# Designing a minibinder for a Pieridae C2H2-type protein

A phenylalanine sits on a strand of the target, at the edge where the binder's own strand pairs with it. The target is a C2H2-type domain-containing protein from Pieridae butterflies, possibly just one domain of it. The binder has 93 residues, and its helices also meet a neighbouring, largely helical surface.

Target sequence: MIPALRRPKVLTSNNSPIKFMILTLKNGKKLVVSSDSFHSIMNIEHKYNCMVCKTEFDFDDEHKANHKKLETHKQKLTLYPHKEDFEENLIRQLDTETCYCTICGVSLSTHSLMRHLSAGVHKMELIKAKNRAYTYKPLE

Starting binder: GEEEEEEEDYGRYTEVREFESNDPSERYDSRERRFIQLLAKFEATGKLSEKEMEEMKELMKELQGEEEFREILAYLKANPDFMRELRDFLERQ

Modelled complex:
């Protein structure tokens, strides 16, 4: 067993390792996003919220890991796939009024989506996701 | 077209893998991530709830002076109109 190496602590109280997902799209492009973002889990007011399941649960890493494995959760991810039209922007349509951006890990109203996609913050996060995927390949 | 016709496949990905980052150059902090989420919402909508505004103000205090958040600060410096809008928004009643 290889012990996990961690960065030196600075000021944060959170030492948990960060989990990522590497995604390869049909056109061969690769993106790296956080595992929580891929699973549509947001931390809001010290509770985890799963946006595809529309449920909240305690701010506890064990509950979060178990939620990600639930068959009902996996089915919800399939029911709300990243829409093809938005390509690498990774947008899930949750209902007629709400969508979720996996790149930024944020839920938005549907009528704000086009402004979000043009926004500098989204573009910066998309570049980061692409760069992480590029760097990841050399480490294999 | 051939295997890439208008018929959409059932999945968006040809591969999905989970991994843990041990890259020491990878700087990731849940406070920075939350700050980016709030920035994205404000940039897209021009609005934050009262609780979201308080949260953003607290994150700005916590992140001020932190070396690992200089990328976000550099973004704000490179976008002075957005930074001014954000500052004006947070100072309103």
């Amino acid at each position: 067993m290889i012990p996990a190496l961690r960065r030196p602590k600075v000021l944060t109280s959170n030492n948990s390792p960060i989990k990522f997902m590497i995604l390869t799209l049909k056109n061969g492009k690769k993106l790296v996003v956080s595992s929580d973002s891929f699973h549509s889990i947001m931390n809001i007011e010290h509770k985890y919220n799963c946006m595809v399941c529309k449920t909240e649960f305690d701010f506890d890493d064990e509950h979060k890991a178990n939620h990600k494995k639930l068959e009902t959760h996996k089915q919800k991810l399939t029911l709300y796939p990243h829409k093809e039209d938005f390509e690498e922007n990774l947008i899930r349509q949750l209902d007629t009024e709400t969508c979720y951006c996996t790149i930024c890990g944020v839920s938005l109203s549907t009528h704000s989506l086009m402004r979000h996609l043009s926004a500098g913050v989204h573009k910066m996060e998309l570049i980061k996701a692409k760069n992480r995927a590029y760097t990841y390949k050399p480490l294999e | 077209g051939e295997e890439e016709e208008e018929e959409e496949d059932y999945g968006r990905y040809t591969e999905v893998r989970e991994f843990e980052s041990n890259d020491p150059s990878e700087r990731y902090d849940s406070r920075e991530r939350r700050f980016i989420q709030l920035l994205a919402k404000f940039e897209a909508t021009g609005k934050l709830s009262e609780k979201e505004m308080e949260e953003m103000k607290e994150l700005m205090k916590e992140l001020q002076g932190e070396e690992e958040f200089r990328e976000i600060l550099a973004y704000l410096k490179a976008n002075p109109d957005f930074m001014r809008e954000l500052r004006d928004f947070l100072e309103r009643q």

Every structure and binding effect here is computed, and none is measured. Each trial modifies the current lead, the best design so far, and is compared with it. Replacements are always in the binder, and target residues are marked as such.

## Trial 1: N22->F

Problem: Loop residue N22 has no steady contact with the target. Does N22->F weaken predicted binding?

Solution: No, binding looks unaffected. The ring rests on target P17, but this peripheral contact seems to add little. The starting design remains the current lead.

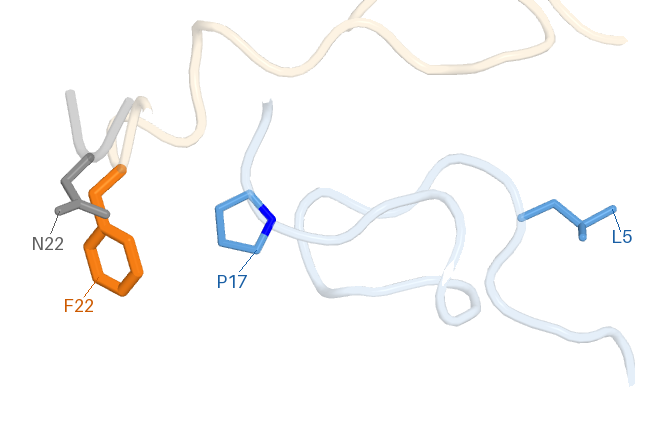
N22->F near target L5 and P17, with the old side chain gray, the new one orange and target residues blue. Only one of the repeated predictions is pictured each time, with dashes for its possible hydrogen bonds; the discussion ignores those that don't recur across predictions.

## Trial 2: E18->F

Problem: Strand residue E18 lies against target K19 and M21 and hydrogen-bonds to target S35. Summarise the predicted binding consequence of E18->F.

Solution: Reduced binding, so E18 stays. Of those partners, the ring keeps only M21. Binder E3 gains a salt bridge to target K19, while binder E26 leaves target F20. A polar side chain probably suits this spot beside a lysine and a serine.

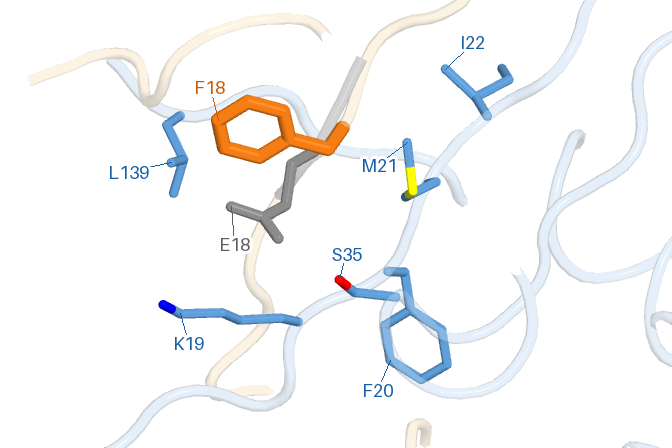
E18->F with target K19, M21 and S35.

## Trial 3: R12->K, E15->Q, A40->G

Problem: Loop residue R12 hydrogen-bonds to the backbone of target H82 and forms a salt bridge with target E84. Strand residue E15 pairs with target T24 and attracts target K30. A40, in helix 1, grazes target H116 and V121. Do these replacements strengthen predicted binding?

Solution: No, it gets far weaker, and all are dropped. The complex cannot be placed reliably. Losing the E15 charge or loosening the helix with glycine could contribute, but the effects cannot be separated.

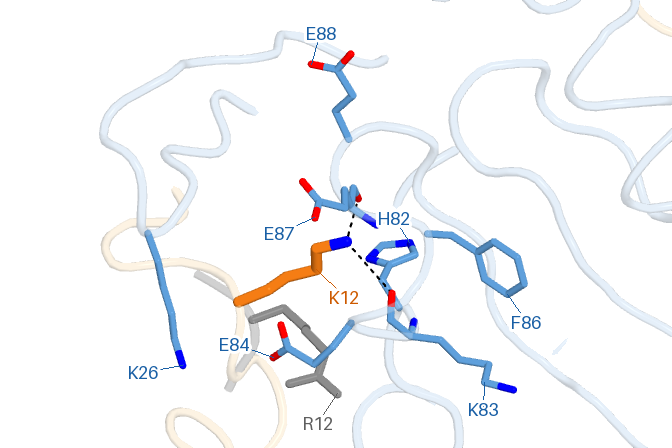
R12->K with target K26, H82 and E84.

## Trial 4: Y28->R

Problem: Loop residue Y28 packs against target I18. Does Y28->R leave predicted binding unchanged?

Solution: Yes, essentially, and the current lead stays. The arginine sits near the like charges of target K128 and R132. New contacts, from binder R27 to the target S16 backbone and binder K51 to target E45, may offset the repulsion.

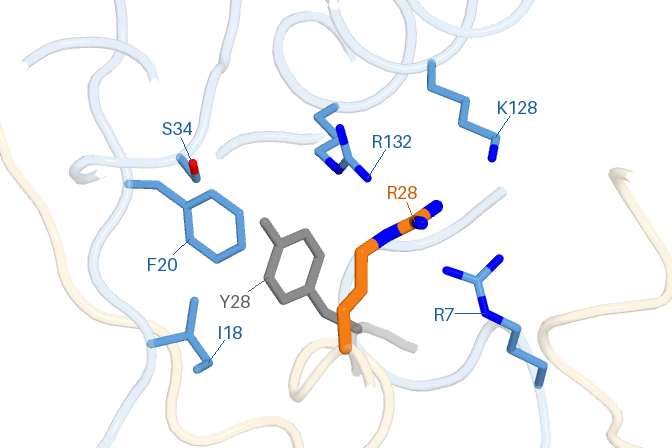
Y28->R with target I18, K128 and R132.

## Trial 5: E15->W, P24->F, Y75->A

Problem: E15 pairs with target T24 and forms a salt bridge with target K30. Loop residue P24 has no steady contact, while Y75 in helix 3 covers target G120, V121 and M124. Could these replacements weaken the interaction?

Solution: Yes, a large loss is predicted, and none is kept. No dependable binding arrangement emerges. Removing the tyrosine's broad packing surface is one plausible cause, though either other replacement may matter.

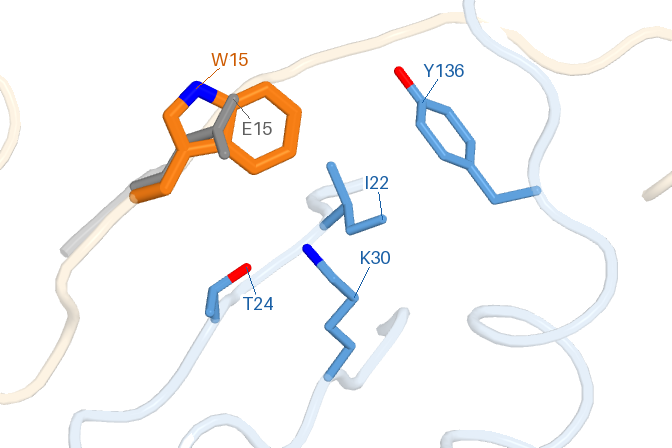
E15->W with target I22, T24 and K30.

## Trial 6: E20->W

Problem: E20, in the loop just after the strand, touches target K19. Does E20->W weaken predicted binding?

Solution: No, it looks about the same, and the current lead stays. Tryptophan lies on target P17 instead. Binder E18 loses its hydrogen bond to target S35 and binder E26 leaves target F20, perhaps cancelling any gain.

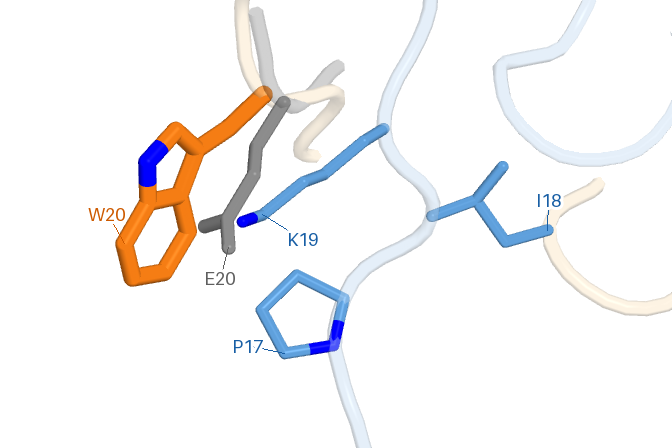
E20->W with target P17, I18 and K19.

## Trial 7: R17->L, F19->Y, E43->T

Problem: Strand residues R17 and F19 pair with the backbone of target I22 and F20, and the F19 ring nestles among target F20, I22, V32 and Y136. E43, in helix 1, hydrogen-bonds to the backbone of target G120 and V121. Summarise the predicted consequence of replacing all three.

Solution: Greatly reduced binding, so all are discarded. The binder's position becomes uncertain. A hydroxyl may fit poorly in the hydrophobic pocket, and threonine may be too short to reach the target backbone, but neither is tested alone.

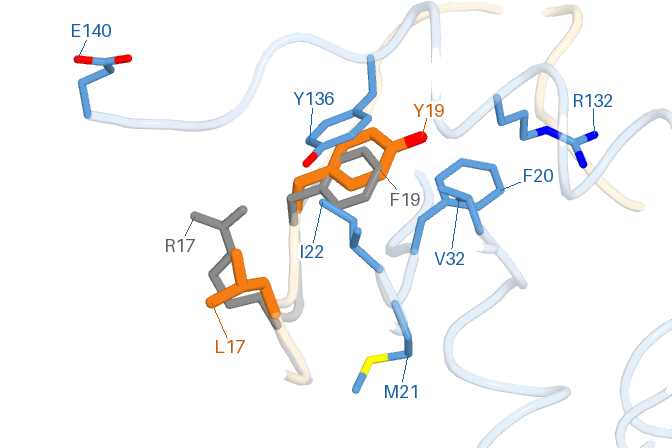
F19->Y and R17->L with target F20, I22, V32 and Y136.

## Trial 8: E26->F

Problem: Loop residue E26 touches target F20 and forms a salt bridge with target R132. Does E26->F strengthen predicted binding?

Solution: Yes, it does, and this becomes the current lead. The ring packs against target F20, V32, R132 and Y136, extending the cluster around binder F19. Burying this largely hydrophobic patch apparently outweighs losing both the salt bridge and binder S21's contact with target F20.

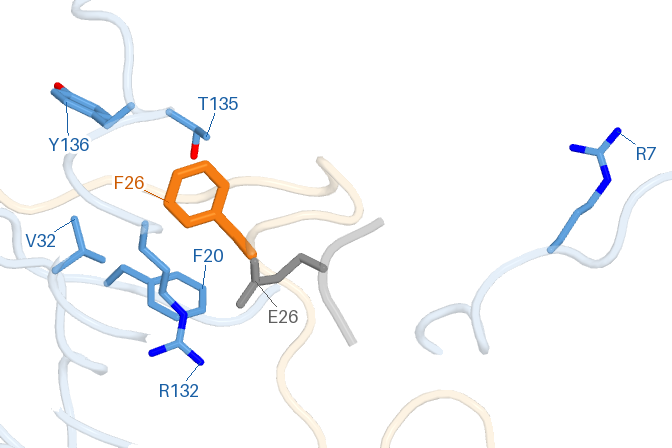
E26->F with target F20, V32, R132 and Y136.

## Trial 9: D9->S, R17->Y, Y28->F

Problem: Loop residue D9 grazes target T78, R17 pairs with target I22, and Y28 now touches target I18 and S34. Do these replacements leave predicted binding unchanged?

Solution: No, it goes down, and none is kept. S9 still grazes T78, Y17 keeps its pairing and packs on I22, and F28 shifts from I18 to target F20. Binder R33 loses a hydrogen bond to the target C104 backbone. These contacts do not clearly explain the decline.

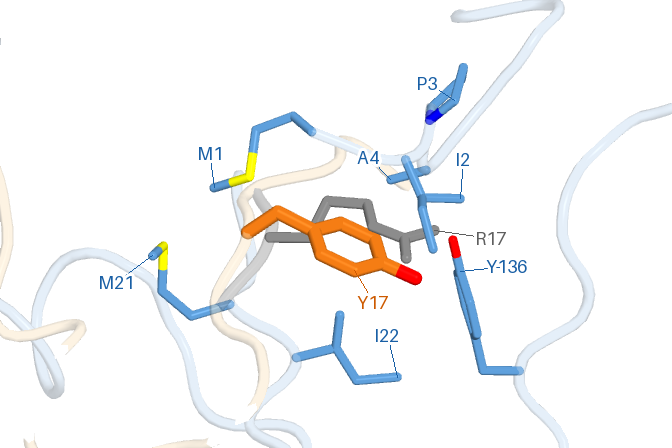
R17->Y with target M21, I22 and Y136.

## Trial 10: I72->M

Problem: I72, in helix 3, rests against target M124. Could I72->M weaken the interaction?

Solution: Yes, the predicted loss is large, so I72 stays. Methionine still touches M124, but contacts shift elsewhere. Binder A40 and L76 gain packing, while binder F26, Y28 and A44 lose target V32, I18 and H116, respectively. The branched shape of isoleucine may help hold the helices in position.

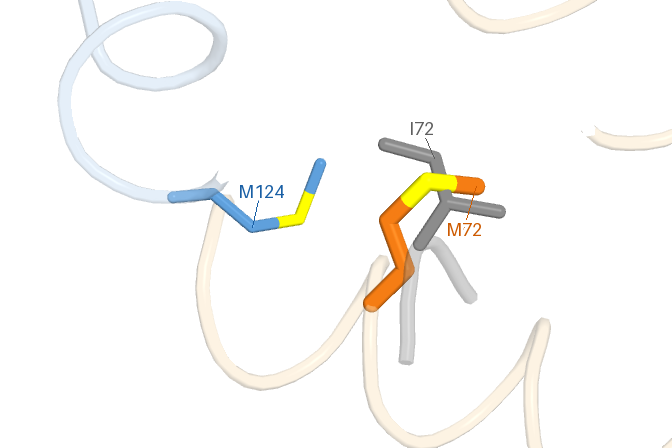
I72->M with target M124.

## Trial 11: Y28->I, I36->V

Problem: Y28 touches target I18 and S34, and I36 in helix 1 lies against target E125. Do Y28->I and I36->V weaken predicted binding?

Solution: No, they strengthen it, and both enter the current lead. I28 packs on target F20 and V36 retains E125, although binder R33 loses its bond to target C104. The smaller side chains may fit more comfortably, but the credit belongs to the pair.

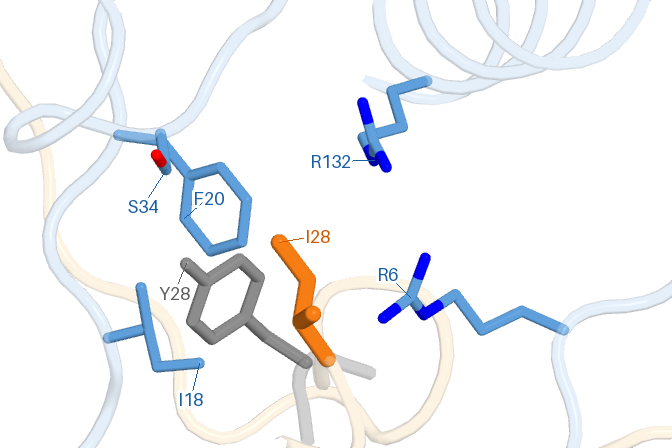
Y28->I with target I18, F20 and S34.

## Trial 12: I28->F, R70->D

Problem: I28 packs against target F20, while R70 in helix 3 has no steady target contact. Summarise the predicted binding consequence of I28->F with R70->D.

Solution: Sharply reduced binding, and both are dropped. F28 reaches target F20, V33, S34 and R132, and D70 stays clear of the target. Binder E43 loses packing on target V121, as does binder Y75 on target M124. Either the bulkier ring or the charge reversal could shift the helices.

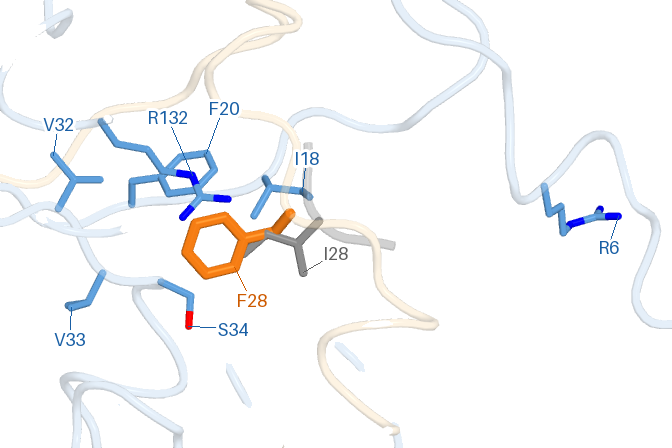
I28->F with target F20, V33, S34 and R132.

## Trial 13: E20->Q

Problem: E20 now touches target P17 and K19. Does E20->Q strengthen predicted binding?

Solution: Yes, and Q20 joins the current lead. Glutamine keeps P17, binder E18 gains packing on K19, and binder E43 loses packing on target V121. The reason is unclear from these contacts. Removing the charge may not be the whole story, since tryptophan brought no gain in an earlier design.

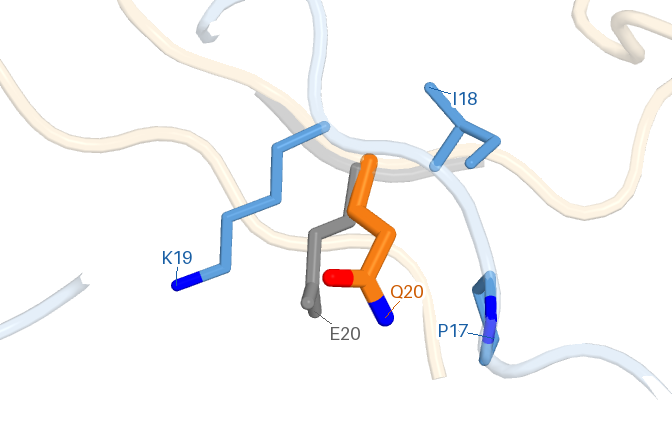
E20->Q with target P17, I18 and K19.

## Trial 14: R12->G, K41->I, E71->P

Problem: R12 touches target P81 and forms a salt bridge with target E84. K41, in helix 1, grazes target L108. E71, in helix 3, forms a salt bridge with target K128. Do these replacements leave predicted binding unchanged?

Solution: No, it goes up, and all three enter the current lead. I41 packs on target V106, while G12 and P71 only brush target K26 and M124. New hydrophobic packing and less positive charge near K26 may outweigh the lost salt bridges, though no replacement is isolated.

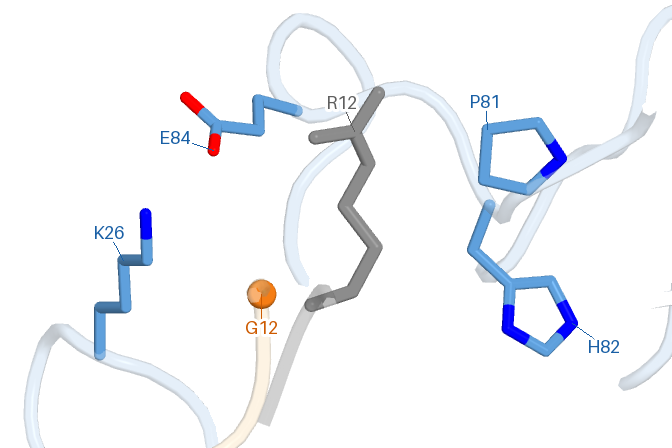
R12->G with target K26, P81 and E84.

## Trial 15: S25->E, S30->P, I72->L

Problem: Loop residue S25 grazes target R132 and T135. S30, in helix 1, hydrogen-bonds to the target S13 backbone, and I72 packs on target M124. Could these replacements weaken the interaction?

Solution: Yes, weaker binding is predicted, and the current lead stays. E25 touches T135, but P30 and L72 lack steady contacts, and binder E18 loses a salt bridge to target K19. Position 72 is a suspect, given the methionine result.

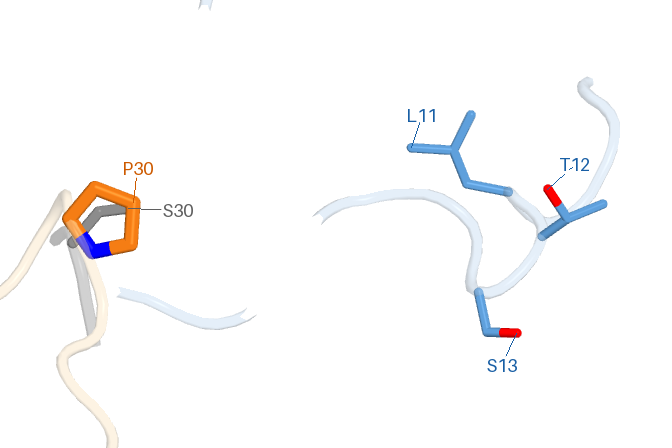
S30->P with target L11, T12 and S13.

## Trial 16: R33->M, I41->Y, P71->I

Problem: R33, in helix 1, hydrogen-bonds to target S37. I41 packs on target V106, and P71 brushes target M124. Do these replacements weaken predicted binding?

Solution: Yes, greatly, and none is kept. M33 and I71 have no steady contacts, and Y41 only skims target S107 and L108. A new salt bridge from binder E68 to target K128 apparently cannot offset the combined changes.

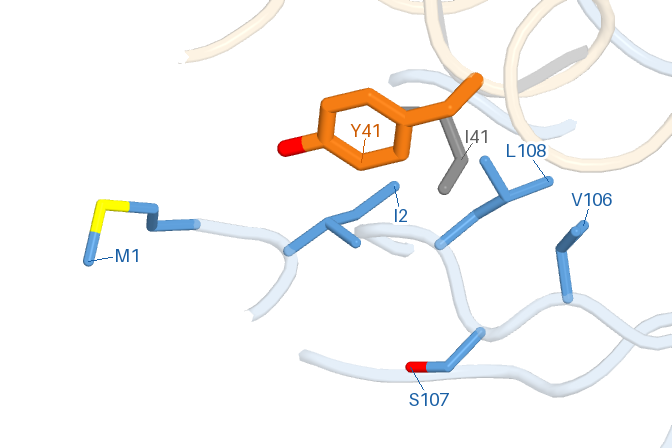
I41->Y with target V106, S107 and L108.

## Trial 17: R27->Y, S30->P

Problem: Loop residue R27 has no steady contact, while S30 hydrogen-bonds to target S13. Summarise the predicted binding consequence of R27->Y with S30->P.

Solution: Essentially unaltered binding, so the current lead stays. Neither new residue holds a target contact. The S30 bond seems dispensable, which points toward S25->E or I72->L as the cause in trial 15.

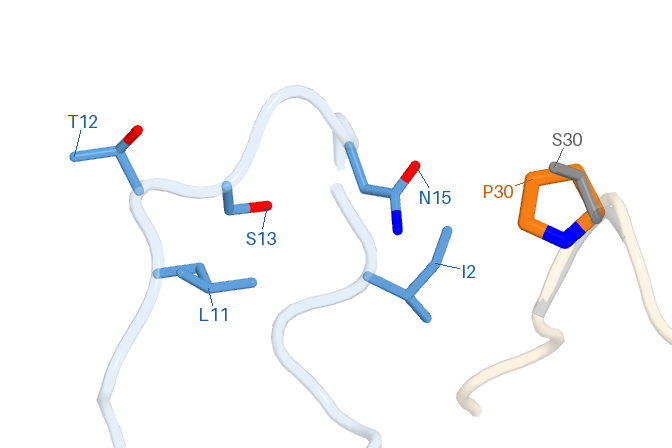
S30->P with target T12, S13 and N15.

## Trial 18: T14->A, R27->Y

Problem: Strand residue T14 hydrogen-bonds to the target T24 backbone through both its backbone and its side chain. R27 has no steady contact. Do T14->A and R27->Y strengthen predicted binding?

Solution: No, it stays about the same, and neither is kept. A14 retains the backbone pairing and packs on T24, while Y27 brushes target F20. Binder E15 loses a hydrogen bond to T24 and its salt bridge to target K30. Backbone pairing probably matters more here than these side-chain bonds.

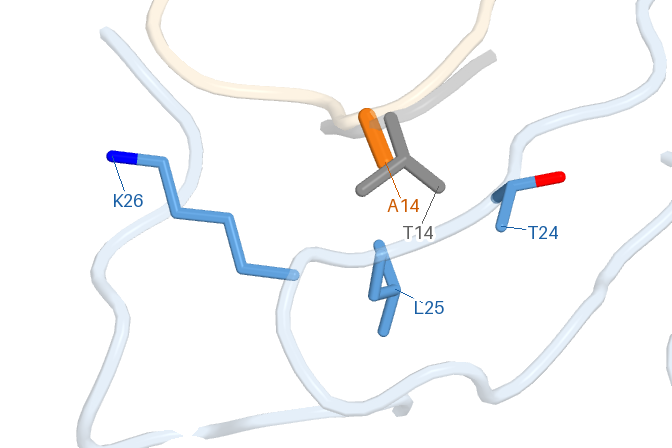
T14->A with target T24, L25 and K26.

## The final design

The best design comes from trial 14 and carries R12->G, E20->Q, E26->F, Y28->I, I36->V, K41->I and E71->P. It is predicted to bind far better than the start, with a confidently modelled interface.

Final binder: GEEEEEEEDYGGYTEVREFQSNDPSFRIDSRERRFVQLLAIFEATGKLSEKEMEEMKELMKELQGEEEFRPILAYLKANPDFMRELRDFLERQ

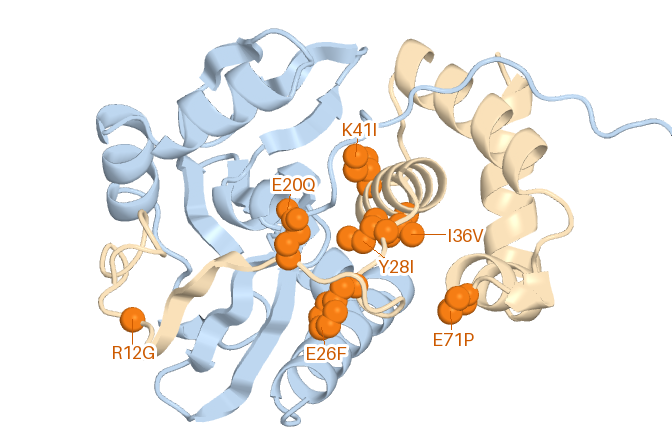
The final complex, with the target pale blue, the binder pale orange and side chains that differ from the start as orange spheres.

## What this target wants

The predictions favor a binder strand whose positions 14, 15, 17 and 19 pair with the backbone of target T24, I22 and F20. Beside it, aromatic rings at binder 19 and 26 cover target F20, V32 and Y136. Binder 18 suits glutamate, facing target K19 and S35, and binder 20 suits glutamine. Compact hydrophobic residues at binder 28 and 41, against target F20 and V106, also feature, though each arrives with other replacements.

On the helical surface, the favored design keeps binder I72 and Y75 against target M124, and binder E43 bonded to the backbone of target G120 and V121.

The predictions argue against phenylalanine at binder 18 and methionine at 72. More tentatively, they discourage phenylalanine at 28 and replacing several interface residues that include F19, E43 or Y75. Extra aromatic bulk at binder 20, 22 or 27 brings no predicted gain, and the salt bridges from binder 12, 26 and 71 appear expendable.